Antibody variants against a DUF3168 domain-containing protein

The target is a DUF3168 domain-containing protein from Jiangella: MTSVQAAFADVIDAALDDSYVVQPYPWAPDGPETGKTYVSIYRTVVTPAPNRQGARLHDLSIAVLSSISDPARADEALSDALDDVLDVLDNDPQLRGLVWSEARRTVVANYPAYEITTQVATTNNPEGS

The starting antibody Fv, numbered sequentially along each chain, is: VH: QVQLQQSGPRLVRPSQTLSLTCAISGDSINSGGSHWSWIRQSPSRGLEWLGRTYRNPNGGNDYAVSVKSRITVNPDTSRNQFTLQLNSVTPEDTALYYCAREDVLYDGGVISFFDYWGQGTLVTVSS VL: QSALTQPASVSGSPGQSITISCTGTSSDGVNINKVNWYQQHPDKAPKVLLYEVSKRPSGVSSRFSGSKSGNTASLTISGLQAEDQADYHCSSTDSNYLWVFGGGTKLTVL

The predicted pose of the binder on its target:
Amino acid sequence: MTSVQAAFADVIDAALDDSYVVQPYPWAPDGPETGKTYVSIYRTVVTPAPNRQGARLHDLSIAVLSSISDPARADEALSDALDDVLDVLDNDPQLRGLVWSEARRTVVANYPAYEITTQVATTNNPEGS
Amino acid sequence: QVQLQQSGPRLVRPSQTLSLTCAISGDSINSGGSHWSWIRQSPSRGLEWLGRTYRNPNGGNDYAVSVKSRITVNPDTSRNQFTLQLNSVTPEDTALYYCAREDVLYDGGVISFFDYWGQGTLVTVSS
Amino acid sequence: QSALTQPASVSGSPGQSITISCTGTSSDGVNINKVNWYQQHPDKAPKVLLYEVSKRPSGVSSRFSGSKSGNTASLTISGLQAEDQADYHCSSTDSNYLWVFGGGTKLTVL
Repeated sequence: MTSVQAAFADVIDAALDDSYVVQPYPWAPDGPETGKTYVSIYRTVVTPAPNRQGARLHDLSIAVLSSISDPARADEALSDALDDVLDVLDNDPQLRGLVWSEARRTVVANYPAYEITTQVATTNNPEGS
Repeated sequence: QVQLQQSGPRLVRPSQTLSLTCAISGDSINSGGSHWSWIRQSPSRGLEWLGRTYRNPNGGNDYAVSVKSRITVNPDTSRNQFTLQLNSVTPEDTALYYCAREDVLYDGGVISFFDYWGQGTLVTVSS
Repeated sequence: QSALTQPASVSGSPGQSITISCTGTSSDGVNINKVNWYQQHPDKAPKVLLYEVSKRPSGVSSRFSGSKSGNTASLTISGLQAEDQADYHCSSTDSNYLWVFGGGTKLTVL
């Protein structure tokens, strides 16, 4: 079974253009390419889903990082990139169960970033019995 | 352990607003794994999905086209409940009304179905 | 009329297998791959039997199975029992991801 973060990374990557690099783990590039935006999706907390045997709630963090070196252009690009990612989360039917709650400006691996807090439920029972 | 408890009036006059409340226990209205729906049932139309609410900072309501101009579904997070308001009712709105949890799961794709239902409220629209 | 069509009634004797169909209309974005089935006993709320055509939640008997062919999903109940007498509803989403239910099928166990 593909991890939930890997599956969502694939959906998000498919919805974004080629200027985005999407990875399903905590990551930042060693040498970021100019004109690229970096998105990582990773799981932070897992809890039993209330009220269902075999279901789990997953807290996923989505980090959006910019590689642009000019501070004013980096800030504007990061804001635009956040809006693109949030539009995907809000509108892609394959992501309907992934609920985001906040996007917070931060630093990830020494890059300026936004970190989006999300949650999704999965079953750990791939076949009904 | 999840329970959905409905309340609200059973008789509504034509042209008035039908208002029902669904109180949630054993889950949170803000759960990332759940959407919250109203569904009604009548002999002539069977089950008819009306609309849902779900927590998303950019807004989270979808409504059936047949009622979209008259319906509002509102969450009340402080009371862990959600409401149905259906304006300008007619006798055609007479039905058994259910609230339901739409379980939204990921398993290689998005899976959803209604796994917990309220007990139903028979609402009659007549003068 | 509903975008999902079911027969109004079916009947069978104990021990038999029966099948209930749920057919999408050709005009409309109803996703037959996402058909769910619900069982509803008199004076009770519906209970999910199958999701995504053929998948069973935990606790649902393997006597209930589902399939699809073309634009029709089917619920099959094998080894029919008296307690299977109920209404059966199919549902899916339309092209706008809004829910649609079939008209329902009354199953009588003879």

All structures and outcomes here are computed by a model, not measured in an assay.

Round 1 changes heavy-chain glycine 32 to valine in CDR-H1 and heavy-chain asparagine 56 to lysine in CDR-H2. The glycine backbone hydrogen-bonds to target Gln119, and the asparagine to target Asp90. Computed binding goes up sharply, and this variant becomes the running best. In a shifted pose, the valine lies against target Leu57, Val99, Gln119 and Val120. The lysine meets target Arg96 and hydrogen-bonds to the target backbone at Leu89, Leu95 and Leu98. Valine probably covers a nonpolar patch, while lysine's ammonium group suits backbone carbonyls, but their contributions cannot be separated.

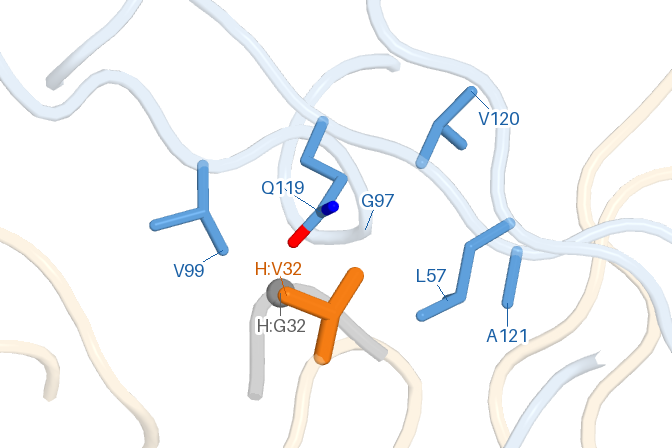
Heavy-chain glycine 32 (gray) to valine (orange), with target residues in blue, including Leu57, Val99, Gln119 and Val120. Throughout, dashed lines are the polar contacts of just the one model drawn; some don't hold up in repeat predictions, and the text doesn't count them.

Round 2 changes heavy-chain valine 32 to proline and, in CDR-H3, tyrosine 106 to phenylalanine. The valine occupies the patch just described; the tyrosine rests on target Phe8 and Val120 and pairs its backbone with target Ala121 and Thr123. The result is a predicted loss, so both mutations are dropped. Proline loses target Leu57 and Val120, phenylalanine loses the bond to target Thr123, and heavy-chain Lys56 releases target Leu95, Arg96 and Leu98. Proline's rigid ring may fit poorly, though either mutation could be responsible.

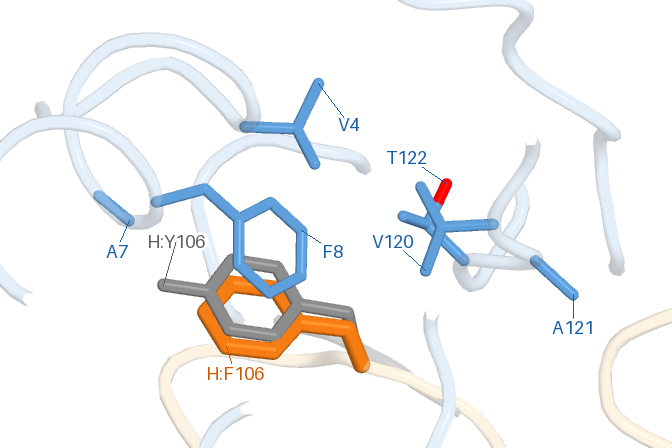
Heavy-chain tyrosine 106 to phenylalanine, with target Ala7, Phe8, Val120 and Ala121.

Round 3 starts from the same contacts and changes heavy-chain valine 32 to threonine and tyrosine 106 to valine. By the model, this variant is less likely to bind, and the running best stands. Threonine hydrogen-bonds to target Gln119 but leaves target Val99, while the new valine keeps target Phe8 and Val120 without the Thr123 bond. A hydroxyl on a largely nonpolar patch and the removal of an aromatic ring are both plausible costs.

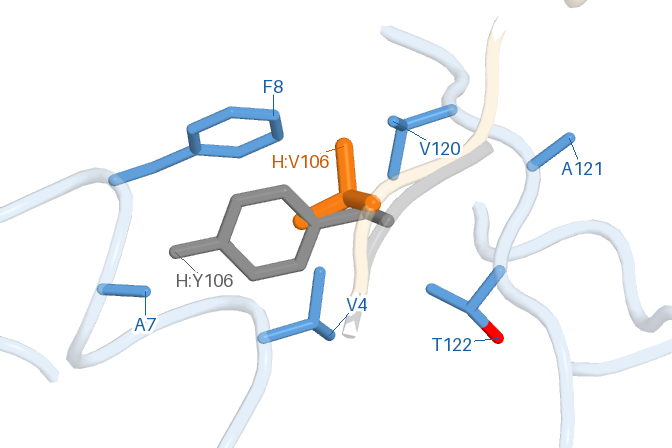
Heavy-chain tyrosine 106 to valine, with target Phe8, Val120 and Ala121.

Round 4 changes heavy-chain serine 34 to aspartate in CDR-H1 and arginine 101 to glutamine in CDR-H3. The serine hydrogen-bonds to target Arg52, and heavy-chain Arg101 places a like charge near that residue. Computed binding goes down, and neither mutation is kept. Aspartate forms a salt bridge with target Arg52, glutamine makes no lasting contact, and heavy-chain Tyr106 loses its bond to target Thr123. The charges look better matched, so charge pairing alone does not explain this result.

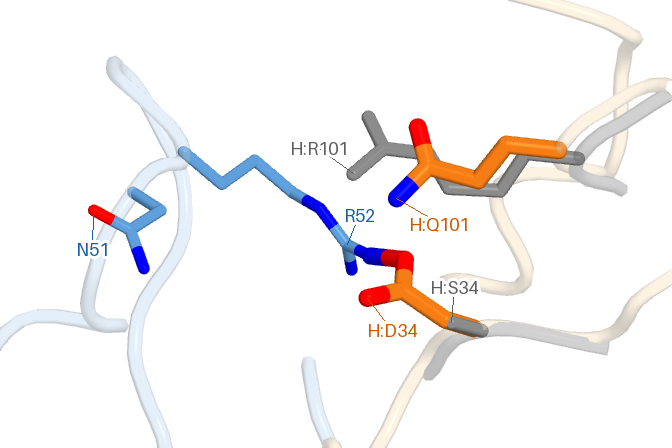
Heavy-chain serine 34 to aspartate and arginine 101 to glutamine, with target Asn51 and Arg52.

Round 5 changes heavy-chain aspartate 27 to glycine in CDR-H1, where the aspartate forms a salt bridge with target Arg52. The variant is expected to be a weaker binder and is set aside. Glycine only grazes target Asn51. The missing salt bridge is the likely cause, perhaps along with a looser loop.

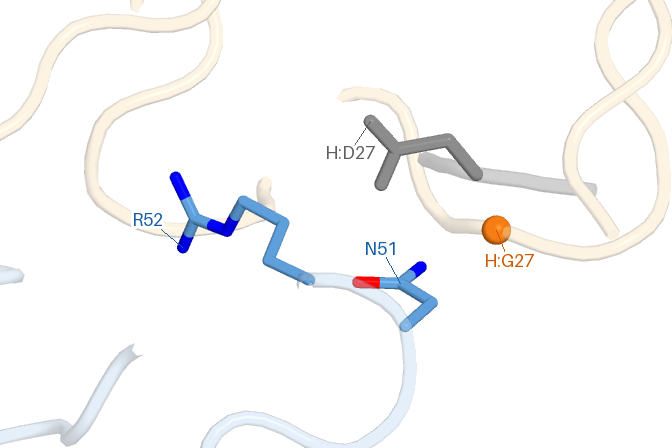
Heavy-chain aspartate 27 to glycine, with target Asn51 and Arg52.

Round 6 changes heavy-chain valine 32 to histidine, at the contact with target Leu57, Val99, Gln119 and Val120. A large predicted loss follows, and valine stays. The model cannot place this antibody reliably, so there are no new contacts to read. Histidine may be too bulky and polar for a site that accommodates valine.

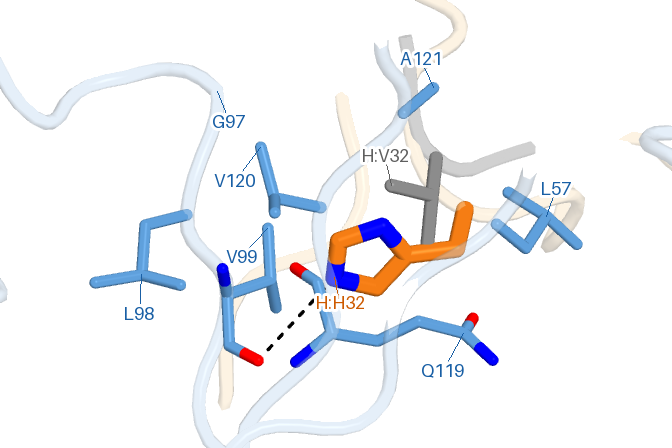
Heavy-chain valine 32 to histidine, with target Leu57, Val99, Gln119 and Val120.

Round 7 changes heavy-chain aspartate 107 to methionine in CDR-H3. The aspartate lightly brushes target Met1, Thr123 and Asn124. Computed binding is about level, and the running best is retained. Methionine settles against target Thr123 and Asn124. Target Arg96 gains a salt bridge with heavy-chain Glu102 but loses contact with heavy-chain His35 and Lys56, so gains and losses may cancel.

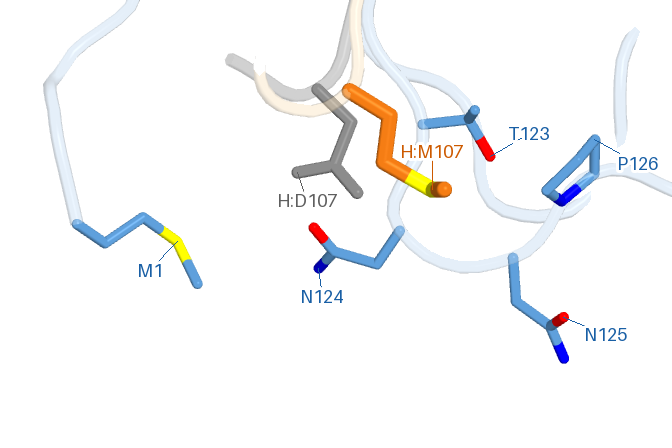
Heavy-chain aspartate 107 to methionine, with target Met1, Thr123 and Asn124.

Round 8 changes light-chain proline 57 to serine in CDR-L2, where the proline lies against target Glu127 and Gly128. The model finds the variant about as likely to bind, and proline stays. Serine just reaches target Ser129. These residues form the end of the target chain, which may be too mobile to offer much grip.

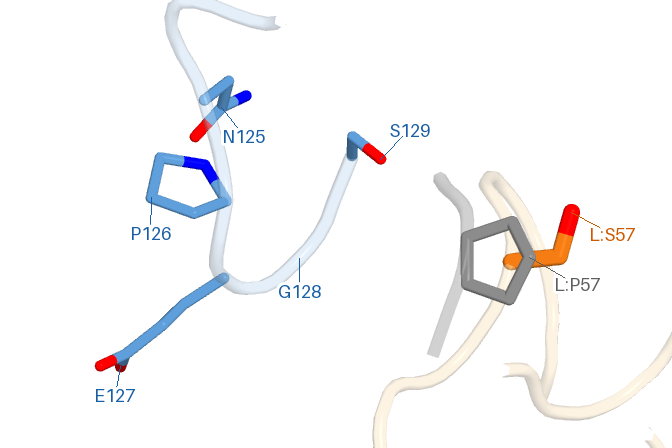
Light-chain proline 57 to serine, with target Glu127, Gly128 and Ser129.

Round 9 changes heavy-chain tyrosine 106 to histidine and light-chain serine 58 to valine. The tyrosine contacts target Phe8, Val120, Ala121 and Thr123; the serine, in CDR-L2, hydrogen-bonds to target Asn125 and Pro126 and touches target Glu127. Predicted binding hardly moves, and neither mutation is carried forward. Histidine keeps the tyrosine's contacts except the Thr123 bond, while valine has no stable partner. Neither that bond nor the serine's contacts appear essential, though a new salt bridge from heavy-chain Glu102 to target Arg96 may compensate.

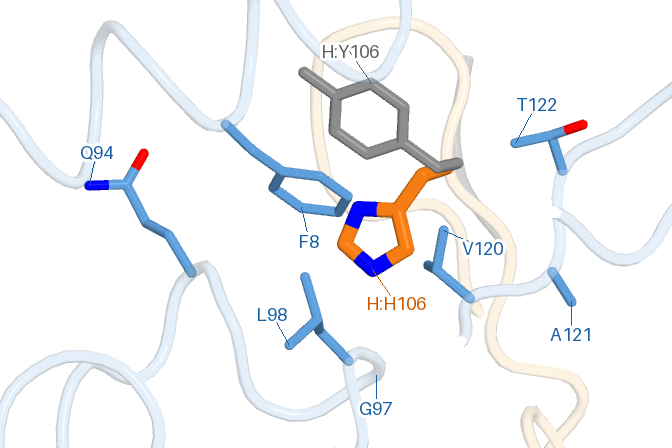
Heavy-chain tyrosine 106 to histidine, with target Phe8, Val120 and Ala121.

Round 10 changes heavy-chain histidine 35 to phenylalanine in CDR-H1. The histidine leans on target Arg96 and hydrogen-bonds to its backbone. This brings a predicted gain, and the mutation joins the running best. Phenylalanine gives up the hydrogen bond but covers both target Arg96 and Gly97. Glycine has no side chain to shield its backbone, so a flat, nonpolar ring probably lies well on this loop.

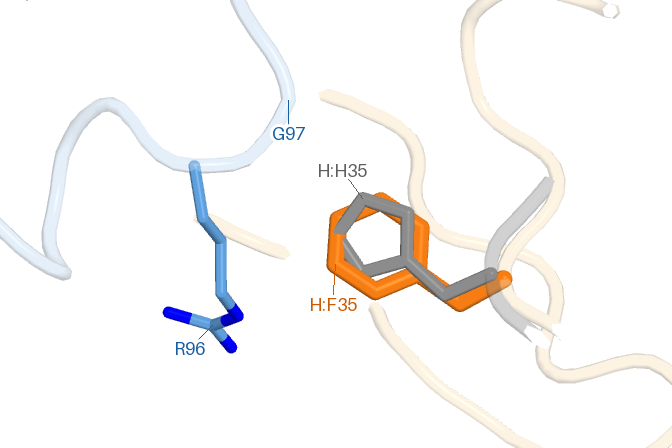
Heavy-chain histidine 35 to phenylalanine, with target Arg96 and Gly97.

Round 11 changes heavy-chain glycine 33 to leucine in CDR-H1 and heavy-chain proline 57 to leucine in CDR-H2. The glycine backbone hydrogen-bonds to target Arg52, and the proline rests on target Trp100. Computed binding goes down steeply, and both mutations are discarded. No reliable arrangement of the complex emerges. Glycine and proline often set a loop's shape, so either leucine could distort its loop or crowd the interface.

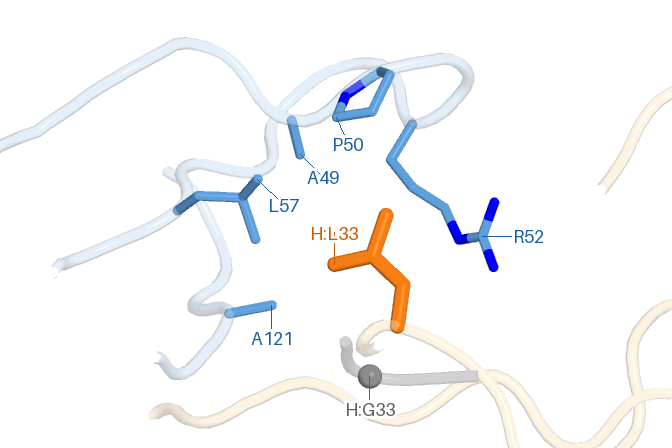
Heavy-chain glycine 33 to leucine, with target Pro50, Arg52, Leu57 and Ala121.

Round 12 changes heavy-chain serine 34 to isoleucine and, in CDR-L3, light-chain leucine 98 to phenylalanine. In the running best, the serine only skims target Arg52, and the leucine has no consistent target contact. The variant is expected to be a stronger binder, and both mutations are kept. Isoleucine presses against target Arg52, while phenylalanine makes marginal contact with target Arg96. Heavy-chain Arg101 trades its closeness to target Arg52 for a hydrogen bond to the backbone of target Asn51. Nonpolar packing and reduced repulsion may both help, but neither mutation is tested alone.

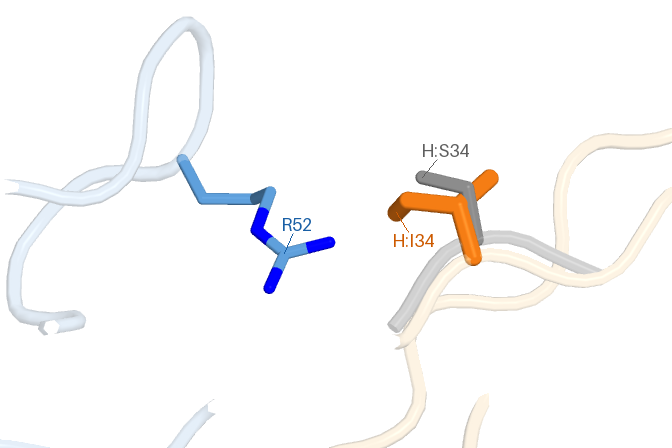
Heavy-chain serine 34 to isoleucine, with target Arg52.

Round 13 changes heavy-chain valine 110 to proline in CDR-H3, where the valine sits against target Gln94. By the model, this variant is more likely to bind, and it becomes the running best. Proline scarcely meets target Gln94, so direct contact does not explain the gain. Elsewhere, heavy-chain Leu105 reaches target Ala55, while some CDR-H1 contacts lapse, including that of Val32 with target Val99. Proline may hold CDR-H3 in a favorable shape.

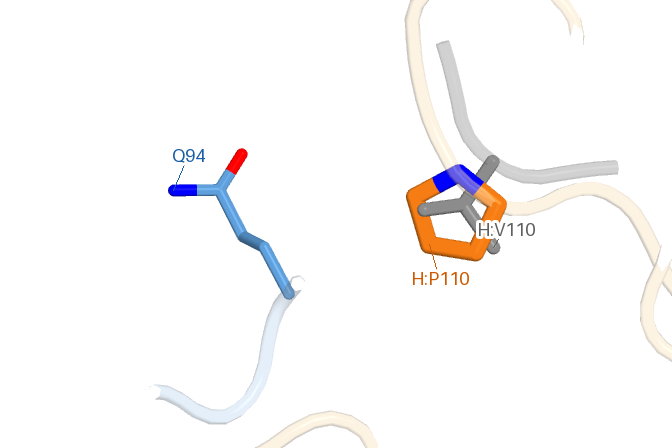
Heavy-chain valine 110 to proline, with target Gln94.

Round 14 changes heavy-chain asparagine 58 to aspartate in CDR-H2 and glycine 108 to lysine in CDR-H3. The asparagine hydrogen-bonds to target Asp90, and the glycine grazes target Ala7. Computed binding is essentially unchanged, so the running best stands. Aspartate loses the hydrogen bond, plausibly because like charges repel, and lysine touches target Ala7 just as lightly as glycine does. The contacts do not show why the lost bond costs so little.

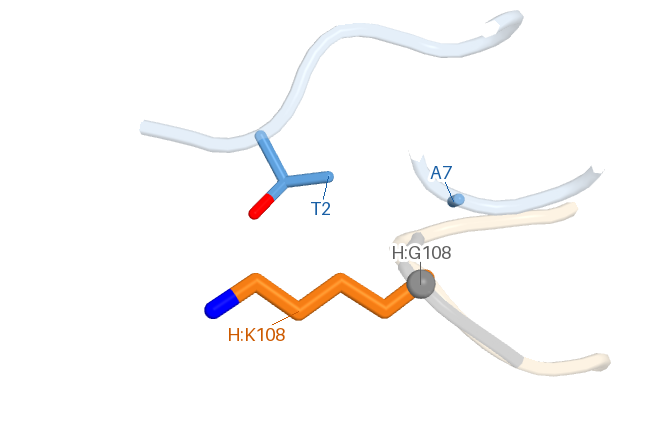
Heavy-chain glycine 108 to lysine, with target Thr2 and Ala7.

The best design overall comes from round 13 and is predicted to bind far better than the start. It carries heavy-chain Val32, Ile34, Phe35, Lys56 and Pro110, with light-chain Phe98: VH: QVQLQQSGPRLVRPSQTLSLTCAISGDSINSVGIFWSWIRQSPSRGLEWLGRTYRKPNGGNDYAVSVKSRITVNPDTSRNQFTLQLNSVTPEDTALYYCAREDVLYDGGPISFFDYWGQGTLVTVSS VL: QSALTQPASVSGSPGQSITISCTGTSSDGVNINKVNWYQQHPDKAPKVLLYEVSKRPSGVSSRFSGSKSGNTASLTISGLQAEDQADYHCSSTDSNYFWVFGGGTKLTVL

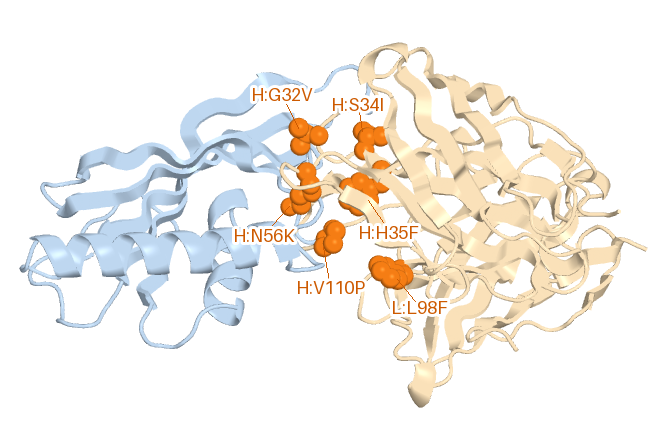
The final complex, with the target pale blue, the antibody pale orange and side chains that differ from the start as orange spheres.

Against this target, the predictions favor an interface carried mainly by the heavy chain. In CDR-H1 they favor a compact, nonpolar residue at position 32 against target Gln119 and Val120, and a nonpolar ring at 35 over target Arg96 and Gly97. Paired mutations also support heavy-chain isoleucine at 34 beside target Arg52, and lysine at 56 reaching the target backbone at Leu89, Leu95 and Leu98. In CDR-H3, Leu105 and Tyr106 lie along the target strand around Ala121, and proline is preferred to valine at 110. Acidic residues complete the modelled interface, with heavy-chain Asp103 bridging to target Arg52 and heavy-chain Asp62 to target Arg96.

Contacts with the target's C-terminal tail appear to add little. The predictions disfavor histidine at heavy-chain position 32 and glycine in place of heavy-chain Asp27. On the less direct evidence of paired mutations, they also disfavor heavy-chain proline or threonine at 32, aspartate at 34 with glutamine at 101, and leucines in place of Gly33 and Pro57.